# Designing a minibinder around a response regulator's tryptophan

A tryptophan sits on one helix of a response regulator from Methanoregula, offering a broad ring to lean against and a ring nitrogen that can donate a hydrogen bond. Together with nearby tyrosines and charged residues, it formed the site for an 89-residue helical minibinder. All structures and binding effects described here were computed by a predictive model, not measured.

Target: MEDSMISALVVDPDPAMGSYISDICEKTGSFKVHTAESGEAALVWLFTNDVDVIVSGSRMPEMTGVELLRSLREQNLQIPFIFFTEEDSSALKNEAYINDAYGFITRRGTEKKPFLDLMRLMYWAAGYNDRMD

Starting binder: MNEEQREKFQRVMRNLIAMVAELERQNEESDQLADNMADRTEHLLLKYLPDDPEVWAVYREIRAAADNGESPAVLREPLEKLEELGKSR

Structure prediction before any mutation:
């Protein structure tokens, strides 16, 4: 099960959206997804768990997606980090990449193409972090 | 670039090239992947080769293709050129 599946952490303050992303990803048979409803919950979970890729919203109470990313990099955790957000701002995209984001996908509700682009990035991000190659 | 920086540069370039090669092989289309590749490329050059006009000229090809909505597959050749240039920087 570990040899063919990509582990992902999905961080979104809306549990319905987190579950939706999880369901779409796991339906492919390629992903195993854990969801967290805040940046703080994500950090707690990552204290004892590893993932191949993190997918995060940008707008979250108390800890934004950029703050979460920055916290991970300050802890020398280089897990590829992809923003998946309805915020479509060049300033936010620049801030994401300055902080070493792997990607930034803008979604509009549940329109299908952004989810396809997201999963393609997740797949390639997981290979990027694979130190066994 | 020192050796550590070059290794990190080359790792990003190989990842982008592998992604494009797979999308090309599968004949897949995408709305946002070319833009993401252009953004990652820009950040990489700003970090490691900010003052190299030759690499920035190649980047402008990548950005133009992304801005024109072209298939990510058209990025393969310019990405390979950047990877090769990075070997000597």
């Amino acid at each position: 099960m570990e040899d063919s599946m990509i582990s992902a952490l999905v961080v979104d303050p809306d549990p319905a959206m987190g579950s939706y992303i999880s369901d779409i990803c796991e339906k492919t048979g390629s992903f195993k997804v854990h969801t967290a409803e805040s940046g703080e919950a994500a950090l707690v979970w990552l204290f004892t768990n590893d993932v191949d890729v993190i997918v995060s919203g940008s707008r979250m109470p108390e800890m934004t997606g950029v703050e979460l990313l920055r916290s991970l990099r300050e802890q020398n955790l280089q897990i590829p980090f992809i923003f998946f957000t309805e915020e479509d701002s060049s300033a936010l995209k620049n801030e994401a990449y300055i902080n070493d984001a792997y990607g930034f996908i803008t979604r509009r509700g549940t329109e299908k193409k952004p989810f396809l682009d997201l999963m393609r990035l997740m797949y390639w991000a997981a290979g990027y972090n694979d130190r066994m190659d | 670039m020192n050796e550590e920086q070059r290794e990190k540069f080359q790792r990003v370039m190989r990842n982008l090239i592998a992604m494009v090669a797979e999308l090309e092989r599968q004949n897949e289309e995408s709305d946002q992947l070319a833009d993401n590749m252009a953004d990652r490329t820009e950040h990489l050059l700003l970090k490691y080769l900010p003052d190299d006009p030759e690499v920035w000229a190649v980047y402008r090809e990548i950005r133009a293709a992304a801005d024109n909505g072209e298939s990510p597959a058209v990025l393969r050749e310019p990405l390979e050129k950047l990877e090769e240039l990075g070997k000597s920087r």

The binder's first helix lay against target Trp124 and Tyr128, the following loop reached target Asp117 and Arg120, and the second helix crossed target Tyr97 and Tyr102. Each step modified the reference, meaning the best design so far.

## The first helix and the loop

Step 1 was M19F+S30R. Binder Met19 had rested against target Leu121 and Trp124, while Ser30 in the binder's loop hydrogen-bonded to target Asp117. Predicted affinity decreased sharply, and the binder could no longer be placed reliably. Both replacements were bulkier, so crowding is plausible, but neither can be singled out.

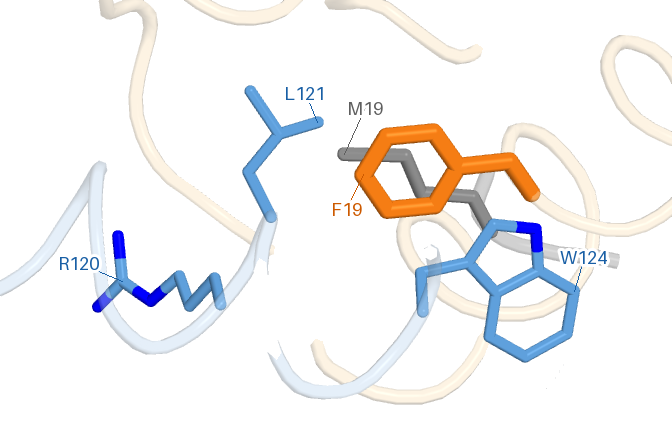
M19F beside target Arg120, Leu121 and Trp124, with the old side chain in gray, the new one in orange and target residues in blue. Only one of the repeated predictions is pictured each time, with dashes for its possible hydrogen bonds; the description keeps to bonds found in a majority of the models.

Step 2, A18G+E29L, changed a first-helix alanine touching target Trp124 and a loop glutamate whose backbone bonded to target Arg120. Predicted affinity stayed about level, and the reference was retained. The glycine only grazed the tryptophan and the leucine found no lasting partner, suggesting that neither original side chain was essential.

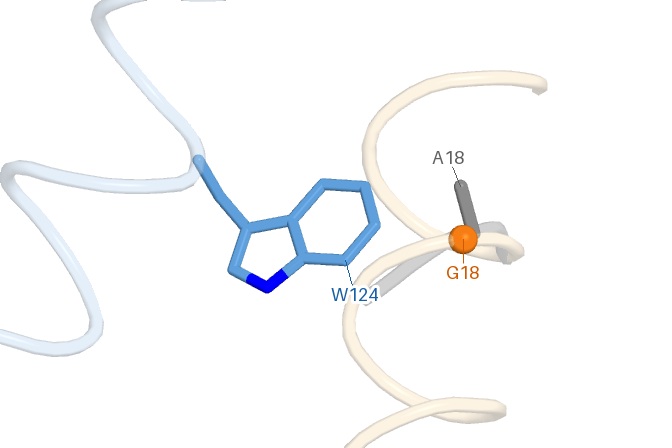
A18G next to target Trp124.

## The second helix and its neighboring tyrosines

In step 3, R40L replaced a second-helix arginine that lay against target Tyr97 and Tyr102 and hydrogen-bonded to the latter's backbone and side chain. The variant was predicted to bind worse. Leucine still touched both tyrosines but made neither bond, so nonpolar contact alone apparently could not replace arginine's long, polar side chain.

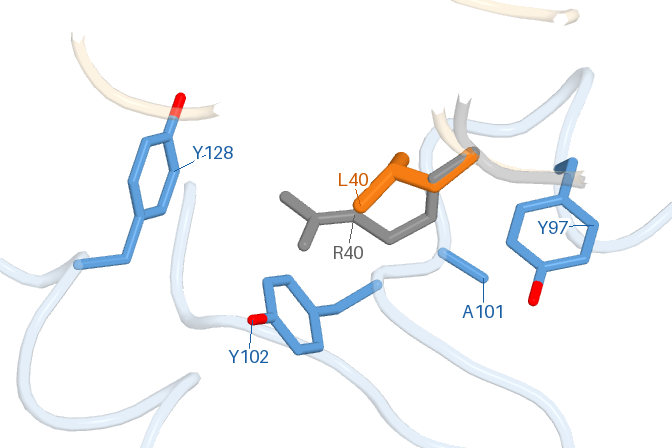
R40L among target Tyr97, Ala101, Tyr102 and Tyr128.

Step 4, D31E+R40Q, changed the same arginine along with binder Asp31, which began the second helix, formed a salt bridge with target Lys113 and bonded through its backbone to target Asp117. The predicted effect was strongly negative. The glutamate held no steady contact, and the glutamine touched only target Tyr102. Weakening both ends of the helix's contact strip may have been responsible.

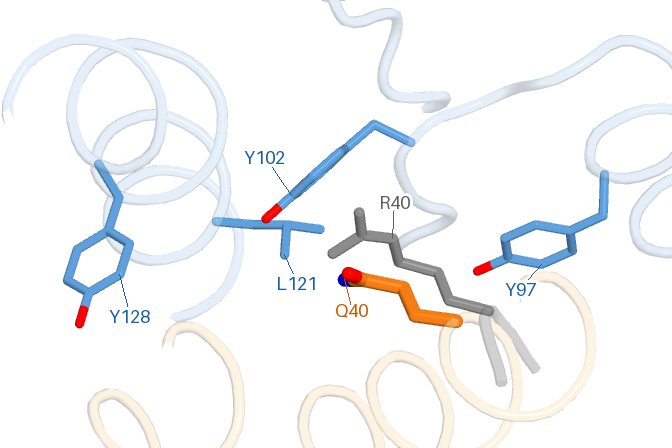
R40Q with target Tyr97, Tyr102, Leu121 and Tyr128.

Step 5 applied D39P to a second-helix aspartate that paired with target Lys93 and touched target Tyr97. This was predicted to destabilize the complex severely, and no dependable binding arrangement emerged. Proline lacks the backbone amide hydrogen that a helix uses, so it probably distorted the helix itself.

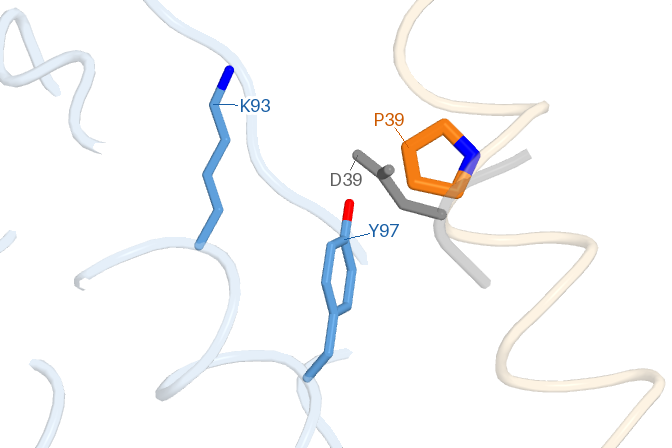
D39P near target Lys93 and Tyr97.

## The target's terminal helix and strand edge

Step 6 was R11L, on the first helix. Binder Arg11 had leaned on target Tyr128 and hydrogen-bonded to its backbone. The predicted effect was neutral, and the substitution was not kept. Leucine lost the bond but touched target Tyr128, Arg131 and Met132, which may have compensated.

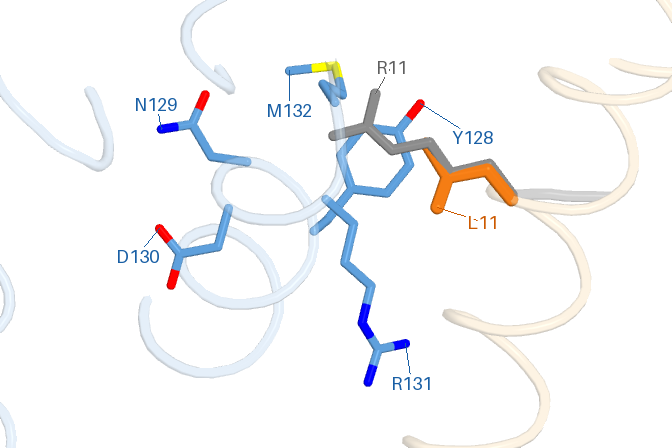
R11L alongside target Tyr128, Asn129, Asp130, Arg131 and Met132.

Step 7 combined Q32K+R40H. Binder Gln32, in the second helix, had nestled against target Ile105 and Thr106 and bonded to the latter's backbone, while binder Arg40 spanned its two tyrosines. Predicted affinity decreased steeply, leaving no trustworthy pose to inspect. A glutamine amide can both donate and accept hydrogen bonds at a strand edge, which lysine cannot, though the histidine may have mattered just as much.

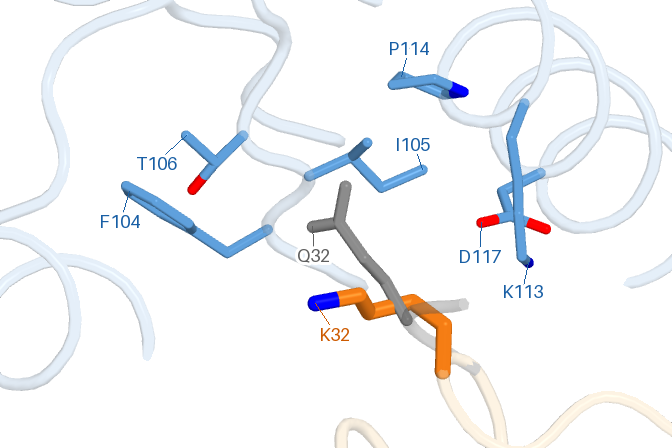
Q32K with target Phe104, Ile105, Thr106, Lys113, Pro114 and Asp117.

In step 8, R11I+Q32L replaced the side chains that bonded to the backbones of target Tyr128 and Thr106. This design was predicted to bind far worse. Isoleucine made no persistent contact, and leucine touched target Asp117 instead of the strand. Step 6 had tolerated losing the arginine's bond, so suspicion falls on the strand contact, but isoleucine's branched shape could also have contributed.

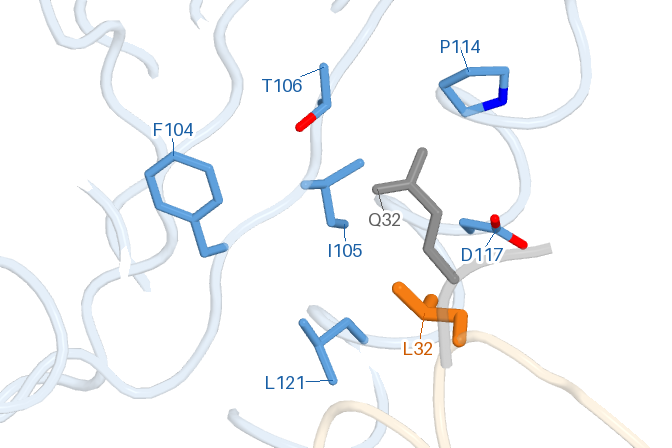
Q32L with target Phe104, Ile105, Thr106, Pro114, Asp117 and Leu121.

## Beside the tryptophan

Step 9, V12P+E22K, altered two first-helix residues: a valine touching target Tyr128 and a glutamate lying against target Trp124. The pair was predicted to destabilize the complex greatly. Proline only brushed Tyr128, lysine only brushed target Tyr123, and binder Asn15 lost its bond to the tryptophan's backbone. Helix distortion, charge reversal or both could explain the result.

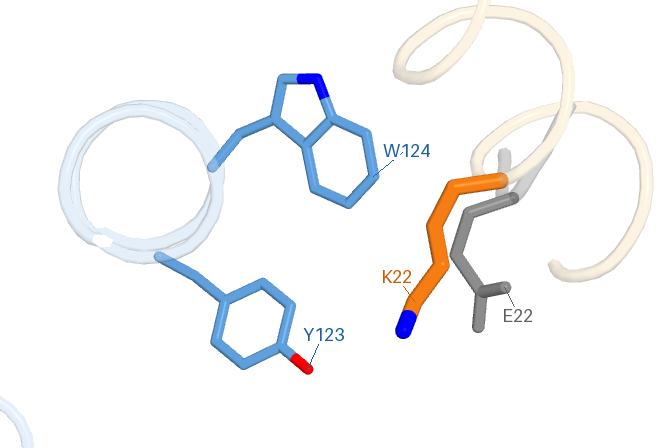
E22K near target Tyr123 and Trp124.

Step 10, E22D, shortened that same glutamate on target Trp124 by one carbon. Predicted affinity increased, and this design became the reference. Aspartate kept the contact and added a hydrogen bond to the tryptophan, probably because the shorter chain placed its carboxylate nearer the ring nitrogen. Binder Leu23 and Leu33 also settled against the ring, although binder Ala18 left it.

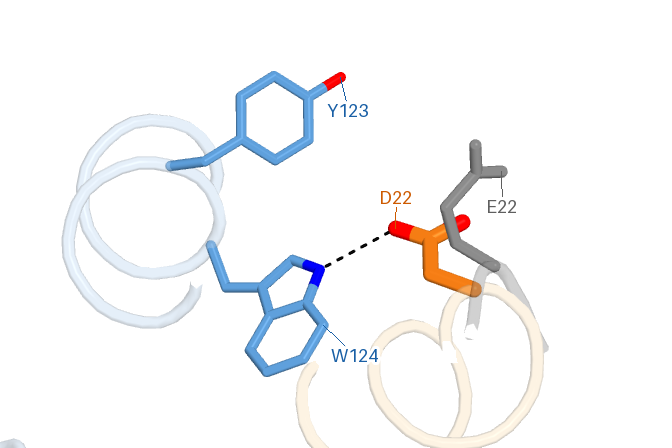
E22D near target Tyr123 and Trp124.

## Around the loop and the second helix

With E22D carried forward, step 11 added E28N+D39N. Binder Glu28 in the loop had formed a salt bridge with target Arg120, and binder Asp39 now touched only target Tyr97. Predicted binding was essentially unchanged, so the reference stood. The salt bridge vanished while the tyrosine contact survived, suggesting that neither negative charge was critical.

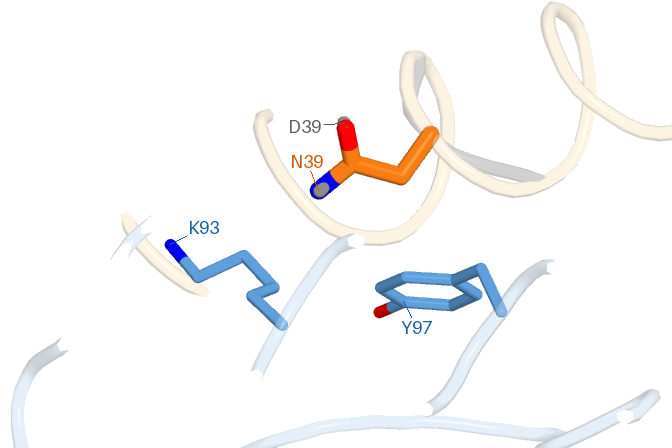
D39N near target Lys93 and Tyr97.

Step 12, N27G+K87R, involved a loop residue and a fourth-helix residue, neither in regular contact with the target. Predicted affinity hardly moved, and neither substitution was adopted. The replacements also stayed out of the interface, which likely explains the indifference.

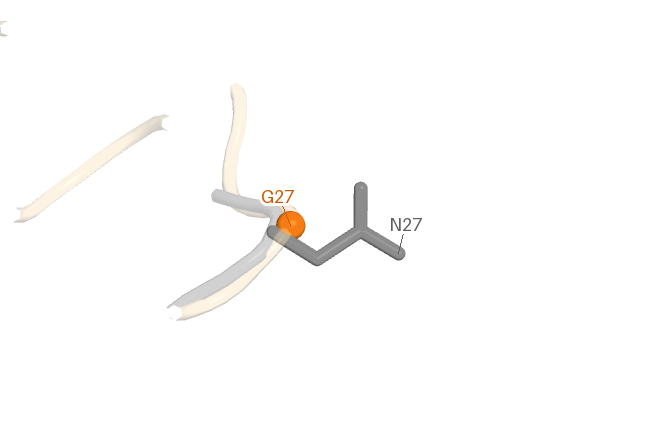
N27G, with no target residue near enough to be drawn.

Step 13 was E29L+R40E. In the reference, the backbone of binder Glu29 bonded to target Lys113, and binder Arg40 touched target Tyr97 and Tyr102, hydrogen-bonding to the latter. The predicted effect was negative. Neither new residue engaged the target steadily, and binder His43 slipped off target Ile98. Because E29L had been tolerated in step 2, the charge reversal is the likelier cause, though it was not isolated.

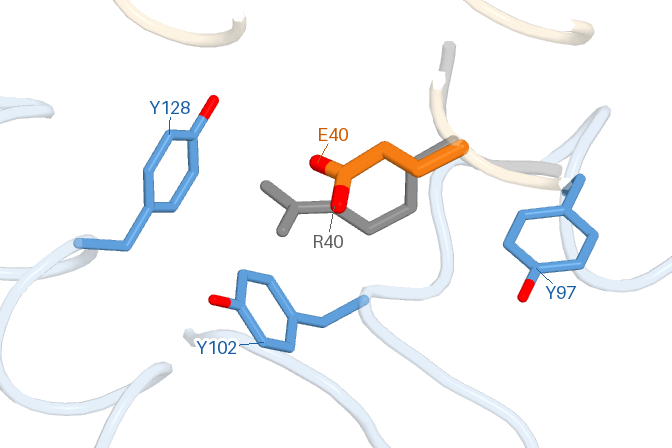
R40E among target Tyr97, Tyr102 and Tyr128.

Step 14, R40F, put an aromatic ring where the arginine met those two tyrosines. The variant was predicted to bind much worse. Phenylalanine touched both, but binder Arg11 lost its contact with target Tyr128, and binder Asn15 lost contacts with target Tyr102 and Trp124. The rigid ring may have displaced the neighboring first helix.

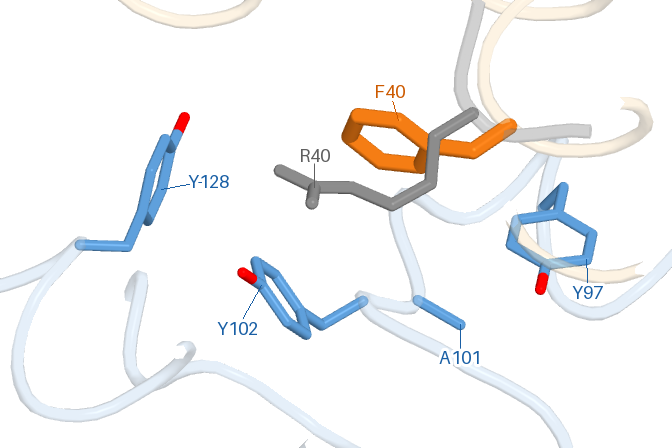
R40F among target Tyr97, Ala101, Tyr102 and Tyr128.

## Between the target's Trp124 and Tyr102

In step 15, M19D replaced the first-helix methionine resting on target Trp124. Predicted affinity decreased. Aspartate kept that contact, bonded to target Tyr102 and formed a salt bridge with target Arg131. However, binder Arg11 and Val12 stopped resting on target Tyr128, and binder Asn15 lost its own bond to Tyr102. Those losses, perhaps with the cost of partly burying a charge, seem to have outweighed the gains.

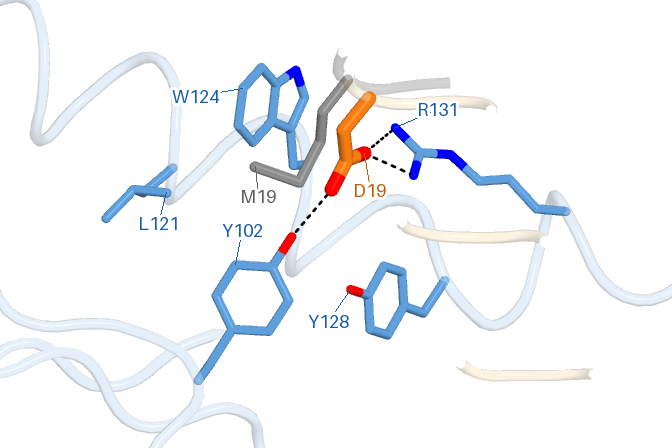
M19D with target Tyr102, Leu121, Trp124, Tyr128 and Arg131.

Step 16, M19Q+Q26L, changed the same methionine and a first-helix glutamine that only skimmed target Arg120. The pair was predicted to stabilize the complex and became the reference. Binder Gln19 stayed on target Trp124 and bonded to target Tyr102, while binder Leu26 remained peripheral. Binder Met37 also reached the tryptophan, although binder Asn15 lost its bond to that residue's backbone and binder Arg40 lost its bond to Tyr102. A neutral amide of roughly methionine's length plausibly suited this spot, but neither substitution was tested alone.

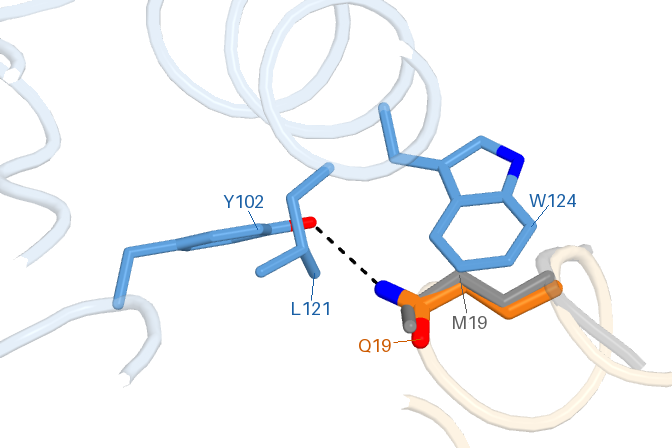
M19Q with target Tyr102, Leu121 and Trp124.

## The whole interface

The best design carried M19Q+E22D+Q26L. It was predicted to bind far better than the starting binder, with a confidently modelled interface.

Final binder: MNEEQREKFQRVMRNLIAQVADLERLNEESDQLADNMADRTEHLLLKYLPDDPEVWAVYREIRAAADNGESPAVLREPLEKLEELGKSR

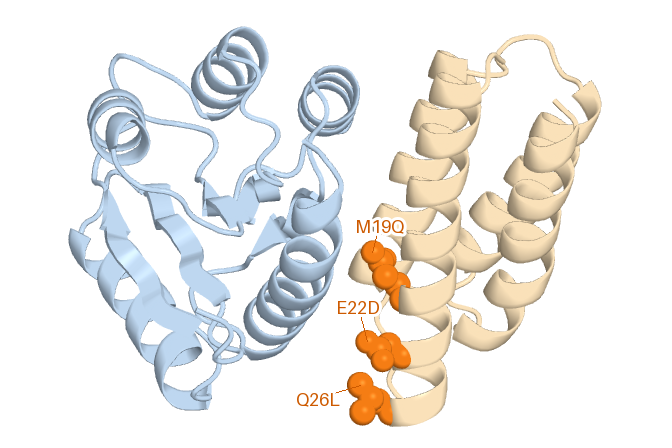
The final complex, with the target in pale blue, the binder in pale orange and the side chains that differ from the start as orange spheres.

The predictions favor a binder that surrounds target Trp124 with mixed chemistry: a short hydrogen-bond acceptor at binder position 22, and nonpolar side chains at 23, 33 and 37. In the best model, neutral amides at binder positions 15, 19 and 36 bonded to target Tyr102, and another at 32 held the strand edge at target Thr106. Against target Tyr97 and Tyr102, the predictions favor arginine at binder position 40. Every design that replaced it fared worse, yet its hydrogen bonds were absent from the best model, so its reach and flexibility may matter too.

The predictions left room for some changes at binder positions 11, 18, 27 to 29 and 39. They disfavored proline within the contacting helices, aspartate at 19, the paired enlargement of 19 and 30, and both combinations that removed binder Gln32. They also caution against gaining a salt bridge at the cost of the first helix's seat on target Tyr128.